Mutating an antibody Fv against a PqqD family protein

Target, a PqqD family protein from Clostridiaceae: MEVFSMVRNVYKRNILYRIRKLDNRNILFGPSHCLELNELALLIWNNLNGENNTEYLINLIQSQYEEIDKETIEKDILDFIEGLADKNIINACV

Starting Fv, numbered sequentially along each chain: VH: QVQLKQSGPGLVQPSQSLSITCTVSGFLLNLYVIHWVRQSPGKGLEWLGVIYDDGDTRYNTPFTSRLSINKDNSKSQVFFKMNSLQSNDTAIYYCARGSLNLYSYLAYWGQGTLVTVSA VL: DILLTQSPVILSVSPGERVSFSCRASQSIYDNLHWYQQRTNGSPRLLIKYASRLADGIPSRFSGSGSGTDFTLSINSVESEDIADYYCQQGDELPLTFGAGTKLELK

A model of the two together, with the target as the first chain:
């Protein structure tokens, strides 16, 4: 099994960032960034809880959208998570 | 493997309507948003609007009265309609897939549809 | 709406030279600045996302830097296939906005 560097990481939401609903849209607010999340992005956010690695999250989300090509959705999930980590909106755990 | 294919070029008479179909493959419309952007000599690249994964829409302010975006998730199709075209609406029109962050970059673009509004 | 100002309008260089493209935002957009290449008769192609991150399939001679209001796209050794127009785009708020572009020419 080939190991990707990010798939073993465990991430936890930065407590300074919170979801707010504005005009029926999900907005992630924090001190430095404001992001609108679609439903899939919100599902990812809710599962960045410091307990499960990225591979677990990908598999969990894949199981809810079985008709989607795994390679495509995995790439989009990893890109989203990397973007949040680079902005310190989530943090890698030990 | 992500692709967005647009219906072909159009010649439109002044005050008539424009319709473009964007057919997507390699992803599901109920999980991603589709943006519309046009490119003209006068205004360059101009964002027109977005249809969200849940079917809600947002339109750029100048276009709110004459732009309508709809989709059929089961057919993997997005429908762009703009009414009351004038000569300054001559442009190449694109559909593009957004990312999971809706205010983000556009990684995948359709081939573009040249729309010419006769003078 | 957030205004993006690109300069210069045209860059003329010889193959192998380093070039830089400038984009300035009318307000802070943090790192929410993305770069695109558009060749003649082509659709825009994503080069750089979030100011500095190389998009998939983009050659490493491309790089980006900046944050806040001032952003730079660089090609460290220009090749003939790089002849194109280059655009910046902000993704901080709707409406999404684009710069007017910089044309890259080879001598």
């Amino acid at each position: 099994m080939e190991v990707f560097s990010m798939v073993r990481n465990v991430y936890k939401r930065n407590i300074l960032y919170r979801i707010r609903k504005l005009d029926n849209r999900n907005i992630l607010f924090g001190p430095s960034h404001c992001l609108e999340l679609n439903e899939l992005a919100l599902l990812i956010w809710n599962n960045l809880n410091g307990e499960n690695n990225t591979e677990y999250l990908i598999n969990l989300i894949q199981s809810q959208y079985e008709e989607i090509d795994k390679e495509t959705i995995e790439k989009d999930i990893l890109d989203f998570i990397e973007g949040l980590a680079d902005k310190n909106i989530i943090n890698a755990c030990v | 493997q992500v692709q967005l294919k647009q219906s072909g070029p159009g010649l439109v008479q002044p005050s008539q309507s424009l319709s473009i179909t964007c057919t997507v493959s390699g992803f599901l419309l109920n999980l991603y948003v589709i943006h519309w952007v046009r490119q003209s000599p006068g205004k360059g690249l101009e964002w027109l609007g977005v249809i969200y994964d849940d079917g809600d829409t947002r339109y750029n302010t100048p276009f709110t009265s004459r732009l309508s975006i709809n989709k059929d998730n089961s057919k993997s199709q997005v429908f762009f309609k703009m009414n009351s075209l004038q000569s300054n609406d001559t442009a190449i029109y694109y559909c593009a897939r957004g990312s999971l962050n809706l205010y983000s970059y556009l990684a995948y673009w359709g081939q573009g549809t040249l729309v010419t509004v006769s003078a | 709406d957030i205004l993006l100002t690109q300069s210069p309008v045209i860059l003329s260089v010889s193959p192998g030279e380093r070039v830089s493209f400038s984009c300035r935002a009318s307000q802070s957009i943090y790192d929410n600045l993305h770069w695109y290449q558009q060749r003649t008769n082509g659709s825009p192609r994503l080069l750089i996302k979030y100011a500095s991150r190389l998009a998939d399939g983009i050659p490493s001679r491309f790089s980006g830097s900046g944050s806040g209001t001032d952003f730079t796209l660089s090609i460290n050794s220009v090749e003939s296939e790089d002849i194109a127009d280059y655009y910046c785009q902000q993704g901080d708020e709707l409406p999404l906005t684009f710069g007017a572009g910089t044309k890259l020419e080879l001598k």

All structures and binding effects here are computed predictions, not laboratory measurements.

Problem. VH Y52 rests against target R25 and hydrogen-bonds to E36. VH L102 touches target E36 and N38 and pairs backbones with E36. Any binding benefit from VH Y52N with L102M?

Solution. None, the pair is a predicted liability. VH M102 keeps side-chain contact but loses the backbone bond. VH N52, probably too short, makes no lasting contact, and VH D54 and D56 lose their salt bridges to target R25.

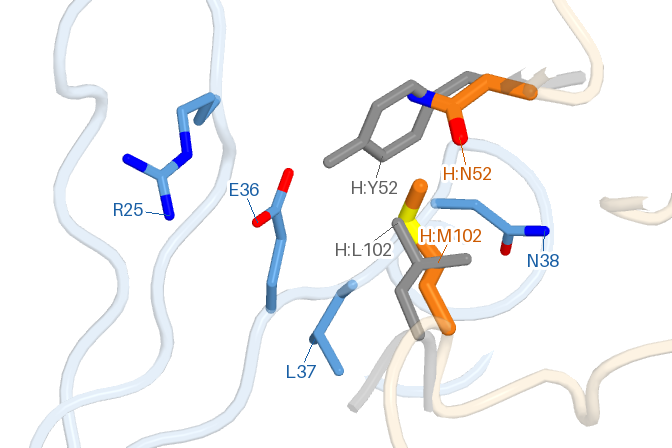
VH Y52N and L102M near target R25, E36 and N38, with old side chains gray, new ones orange and target residues blue. Dashes in these pictures mark polar contacts in a single prediction; the text follows the consensus of the predictions, so the two can differ.

Problem. VL D31 forms a salt bridge with target K87, and framework residue VL K49 with target D79. Would VL D31E with K49W tighten or loosen the grip?

Solution. Loosen it, the prediction says. VL E31 keeps its bridge, but W49 finds no steady partner, and VH L102 and Y103 lose hydrogen bonds to target E36. Removing the charge facing D79 is a plausible cause.

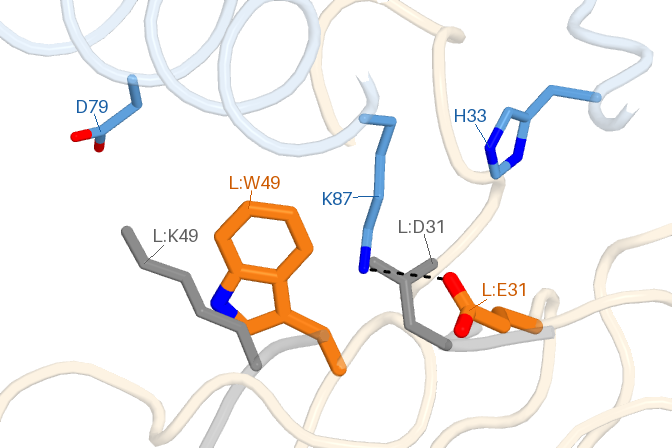
VL D31E and K49W with target H33, D79 and K87.

Problem. VH L102, in CDR-H3, lies against target E36 and N38. Would you expect L102A to help engagement?

Solution. No, predicted engagement seems unaffected. Alanine only grazes target E36 and loses the backbone bond, suggesting that leucine's contacts are dispensable. The starting design remains the current lead.

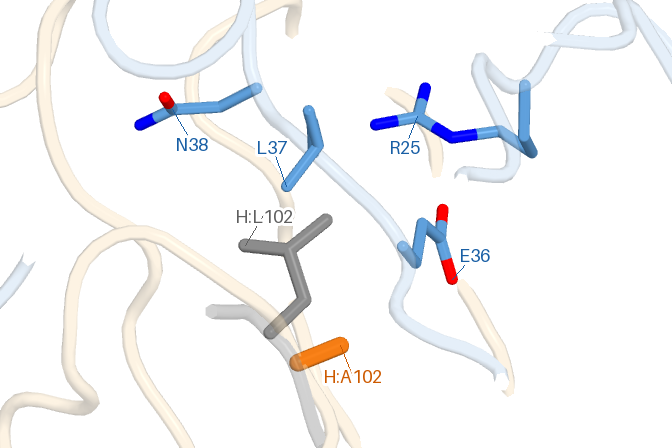
VH L102A beside target E36, L37 and N38.

Problem. VH Y52, in CDR-H2, contacts target R25 and hydrogen-bonds to E36. Does Y52F improve binding?

Solution. No, it makes predicted binding worse. The ring still meets both residues, but the hydrogen bond goes, as do a few distant contacts. The hydroxyl probably suits this charged patch.

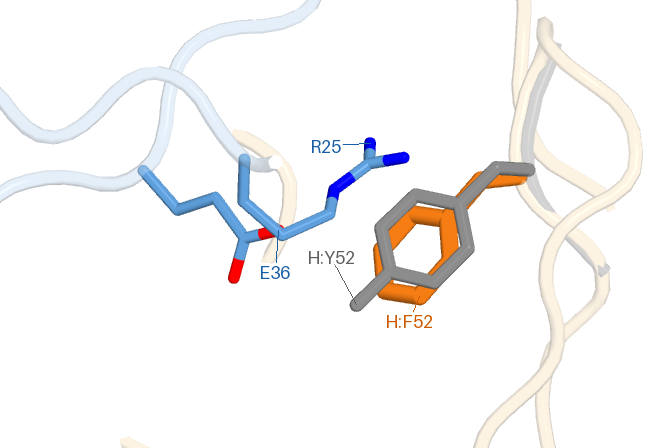
VH Y52F with target R25 and E36.

Problem. VL Y50, in CDR-L2, leans on target K87. What's the binding verdict on Y50D?

Solution. Favorable: stronger predicted binding, and this becomes the current lead. Aspartate forms a salt bridge with target K87, and VL D31 also nestles against that lysine. An opposite charge apparently serves it better than a ring.

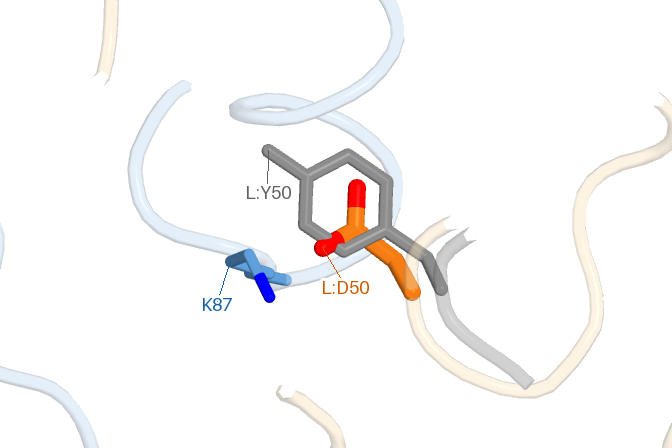
VL Y50D beside target K87.

Problem. VH L102 touches target E36, L37 and N38, while VL R53 forms salt bridges with target D79, E82 and D86. Can you tell me whether binding gets worse or better with VH L102Y plus VL R53K?

Solution. Much worse, by prediction. Tyrosine preserves the leucine's contacts, but lysine bridges only to target D86. Arginine's broad charged group probably spans this acidic helix face better, though tyrosine's bulk may also cost something.

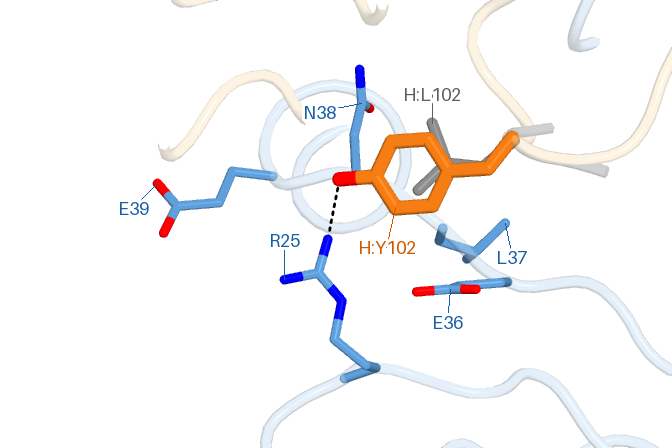
VH L102Y near target E36, L37 and N38.

Problem. VH L100, in CDR-H3, sits against target L40 and F80. Any binding benefit from L100F?

Solution. No predicted benefit, no harm, so leucine stays. Phenylalanine additionally reaches target A41, I44, D76 and I77. This largely hydrophobic pocket seems to accept a ring, but the extra contacts bring no evident gain.

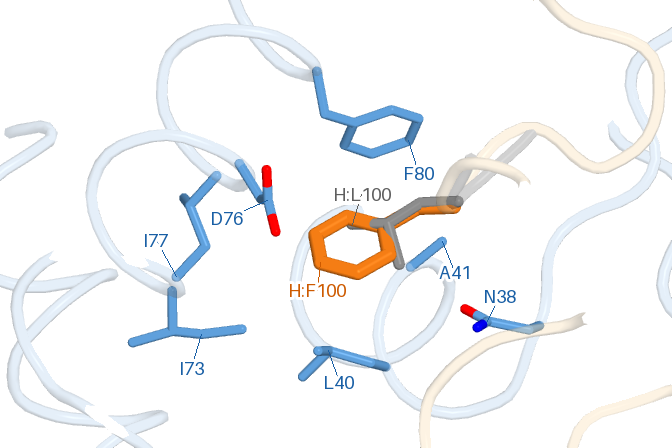
VH L100F among target L40, A41, D76, I77 and F80.

Problem. VH D53 touches target N38, VH N101 touches target L35, and VL Y30 touches target S32. Would VH D53E and N101V with VL Y30I tighten or loosen the grip?

Solution. Tighten it, in the prediction, and all three join the current lead. VH E53 hydrogen-bonds to the backbone of target E39, VH V101 meets target L35 and F80, and VL I30 merely brushes target S32 and H33. VH L100 gains a backbone pairing with target N38. Valine plausibly suits its greasy neighbors better than asparagine, but no mutation can take sole credit.

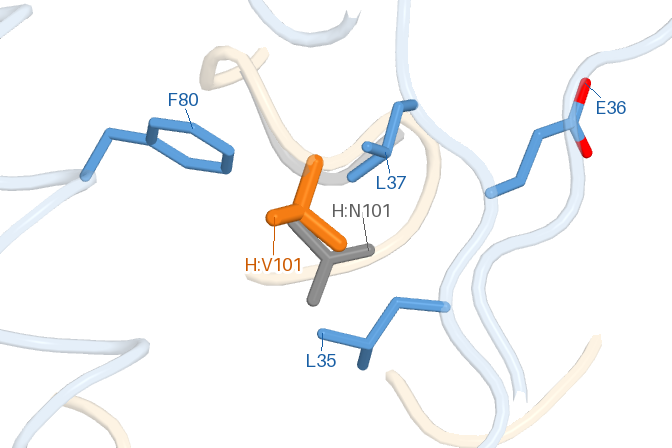
VH N101V with target L35, E36, L37 and F80.

Problem. VH L31 lies against target Y65 and bonds through its backbone to N38. VH L102 contacts target E36, L37 and N38. Would you expect VH L31N with L102N to help engagement?

Solution. No, it should hinder engagement severely. The prediction settles on no reliable binding arrangement, so there are no contacts to explain it. Since VH 102 tolerates alanine, losing the hydrophobic VH L31 is a reasonable but unproven suspect.

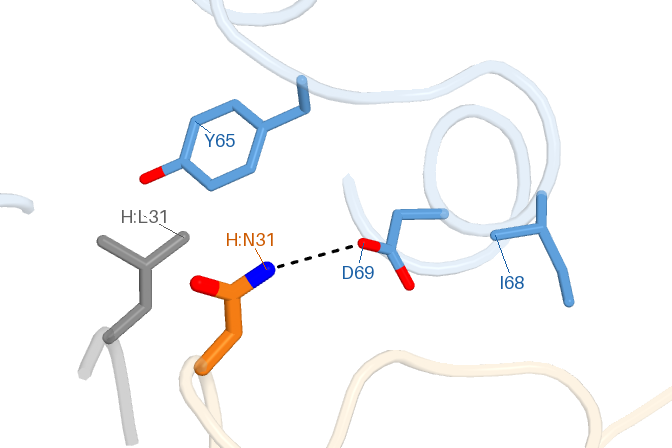
VH L31N near target Y65, I68 and D69.

Problem. VH Y108 just skims target D76, and VL D31 bridges to target K87. Does VH Y108W with VL D31E improve binding?

Solution. No, it is predicted to be roughly neutral, and neither is kept. VH W108 has no stable contact. VL E31 retains the bridge and adds a hydrogen bond to target H33. Either acid seems acceptable, which points toward VL K49W as the trouble in round 2.

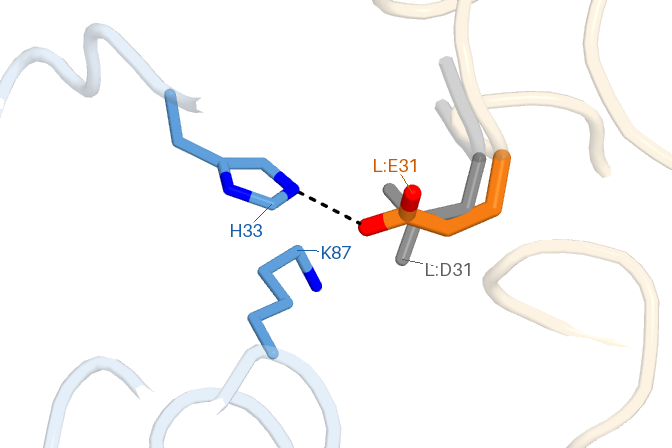
VL D31E with target H33 and K87.

Problem. VH F27, in CDR-H1, has no lasting contact with the target. What's the binding verdict on F27Q?

Solution. Indifferent: no real predicted change, and the current lead stands. Glutamine makes no steady contact either, so the position probably contributes little to the interface.

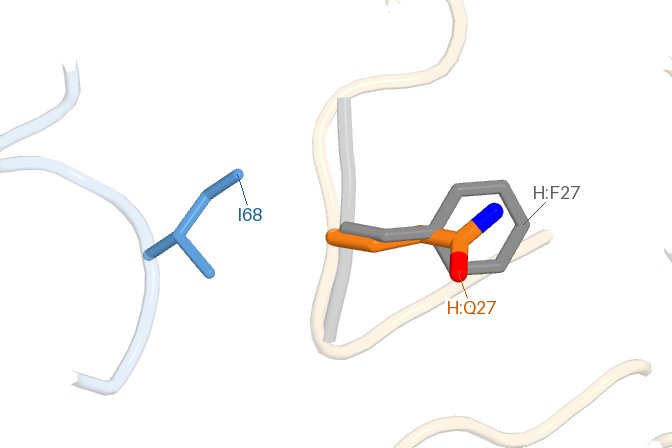
VH F27Q with target I68.

Problem. VL D31 pairs with target K87, while VL R53 bridges to target D79 and E82 and touches D86. Does binding get worse or better with VL D31W plus R53V?

Solution. Far worse, the prediction indicates. VL W31 spreads over target H33, L35 and K87, VL V53 falls out of contact, and CDR-H3 contacts rearrange. Both positions lose their salt bridges, and hydrophobic contact apparently cannot replace them.

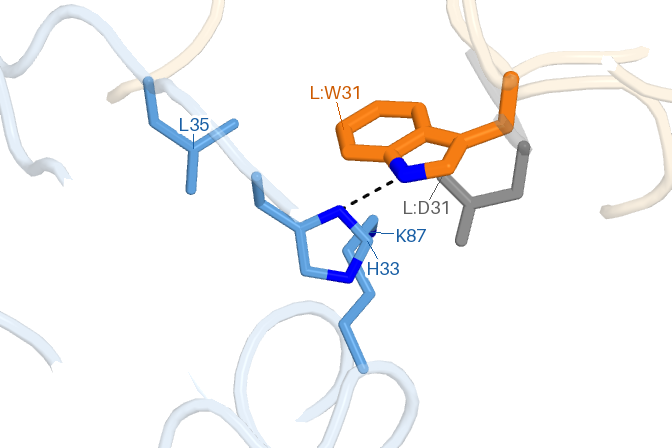
VL D31W against target H33, L35 and K87.

Problem. VH Y52 rests on target R25, and VH D54 bridges to it. VH L100 contacts target N38, L40 and F80. Any binding benefit from VH Y52R, D54G and L100G together?

Solution. None, they are a large predicted liability, and the binder shifts position. VH R52 bridges to target E36 but puts positive charge near R25, which loses its bridges to VH 54 and 56. VH G100 scarcely reaches target N38. Charge repulsion and a vacated pocket could both contribute.

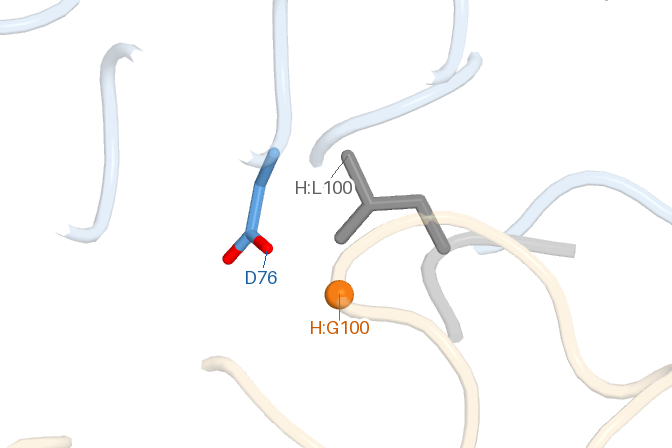
VH L100G near target D76, with the old binder laid onto the new pose.

Problem. VH Y32 touches and hydrogen-bonds to target D76, while VH S99 only grazes target N38. Would VH Y32W with S99R tighten or loosen the grip?

Solution. It is predicted to loosen it. VH W32 contacts target L40, I73 and D76 but loses the hydrogen bond, and VH R99 bridges to target D79. The lost bond or the added bulk may outweigh these gains.

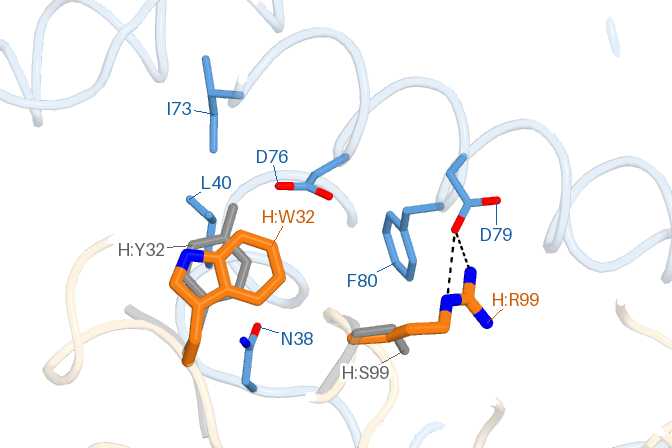
VH Y32W and S99R with target N38, L40, I73, D76 and D79.

Problem. VH S99 lightly touches target N38. VH L102 contacts target E36, L37 and N38, pairing backbones with E36. Would you expect VH S99T with L102V to help engagement?

Solution. Yes, it should help, and both enter the current lead. Threonine still only brushes target N38, while valine keeps the backbone bond and drops the L37 contact. The contacts do not explain the predicted gain. These beta-branched side chains may steady CDR-H3.

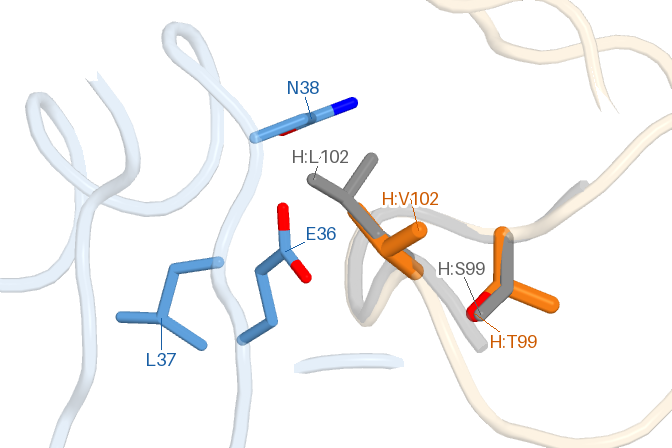
VH S99T and L102V beside target E36, L37 and N38.

The best design overall carries VH D53E, S99T, N101V and L102V with VL Y30I and Y50D. It has a confidently modelled interface and is predicted to bind far better than the start.

Final sequence: VH: QVQLKQSGPGLVQPSQSLSITCTVSGFLLNLYVIHWVRQSPGKGLEWLGVIYEDGDTRYNTPFTSRLSINKDNSKSQVFFKMNSLQSNDTAIYYCARGTLVVYSYLAYWGQGTLVTVSA VL: DILLTQSPVILSVSPGERVSFSCRASQSIIDNLHWYQQRTNGSPRLLIKDASRLADGIPSRFSGSGSGTDFTLSINSVESEDIADYYCQQGDELPLTFGAGTKLELK

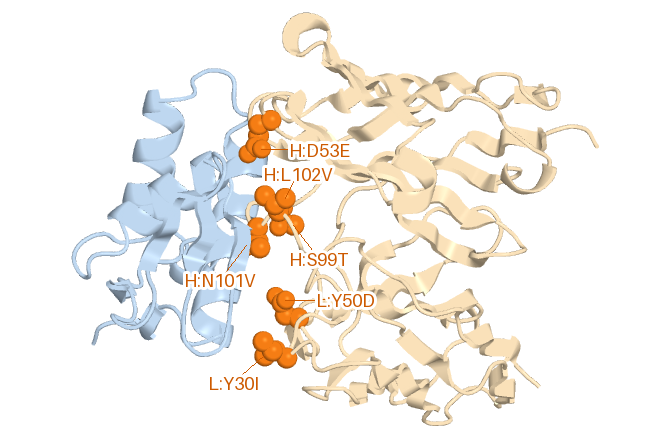
The whole final complex, with the target pale blue, the binder pale orange and side chains that differ from the start as orange spheres.

Against this target, the predictions favor matched charges around a hydrophobic center. Target K87 wants acids, at VL 31 and especially VL 50, where aspartate is the one gain traced to a single mutation. The acidic helix face at target D79, E82 and D86 favors VL R53 and K49. Target D76 pairs with VH Y32 and R97, and target R25 with VH D56.

In the center, target L35, L40 and F80 suit leucine or phenylalanine at VH 100 and valine at VH 101, while VH L31 covers target Y65 and I68. CDR-H3 pairs backbones with target E36 and N38, and compact residues fit VH 99 and 102. Tyrosine is the preferred residue among those tried at VH 52, although its hydrogen bond to target E36 is absent from the final model.

The predictions argue against trading salt bridges for hydrophobic side chains, adding positive charge near target R25, or stripping the leucines from VH 31 and 100, though these warnings come from combined mutations. Larger side chains that merely touch more of the target bring no predicted advantage.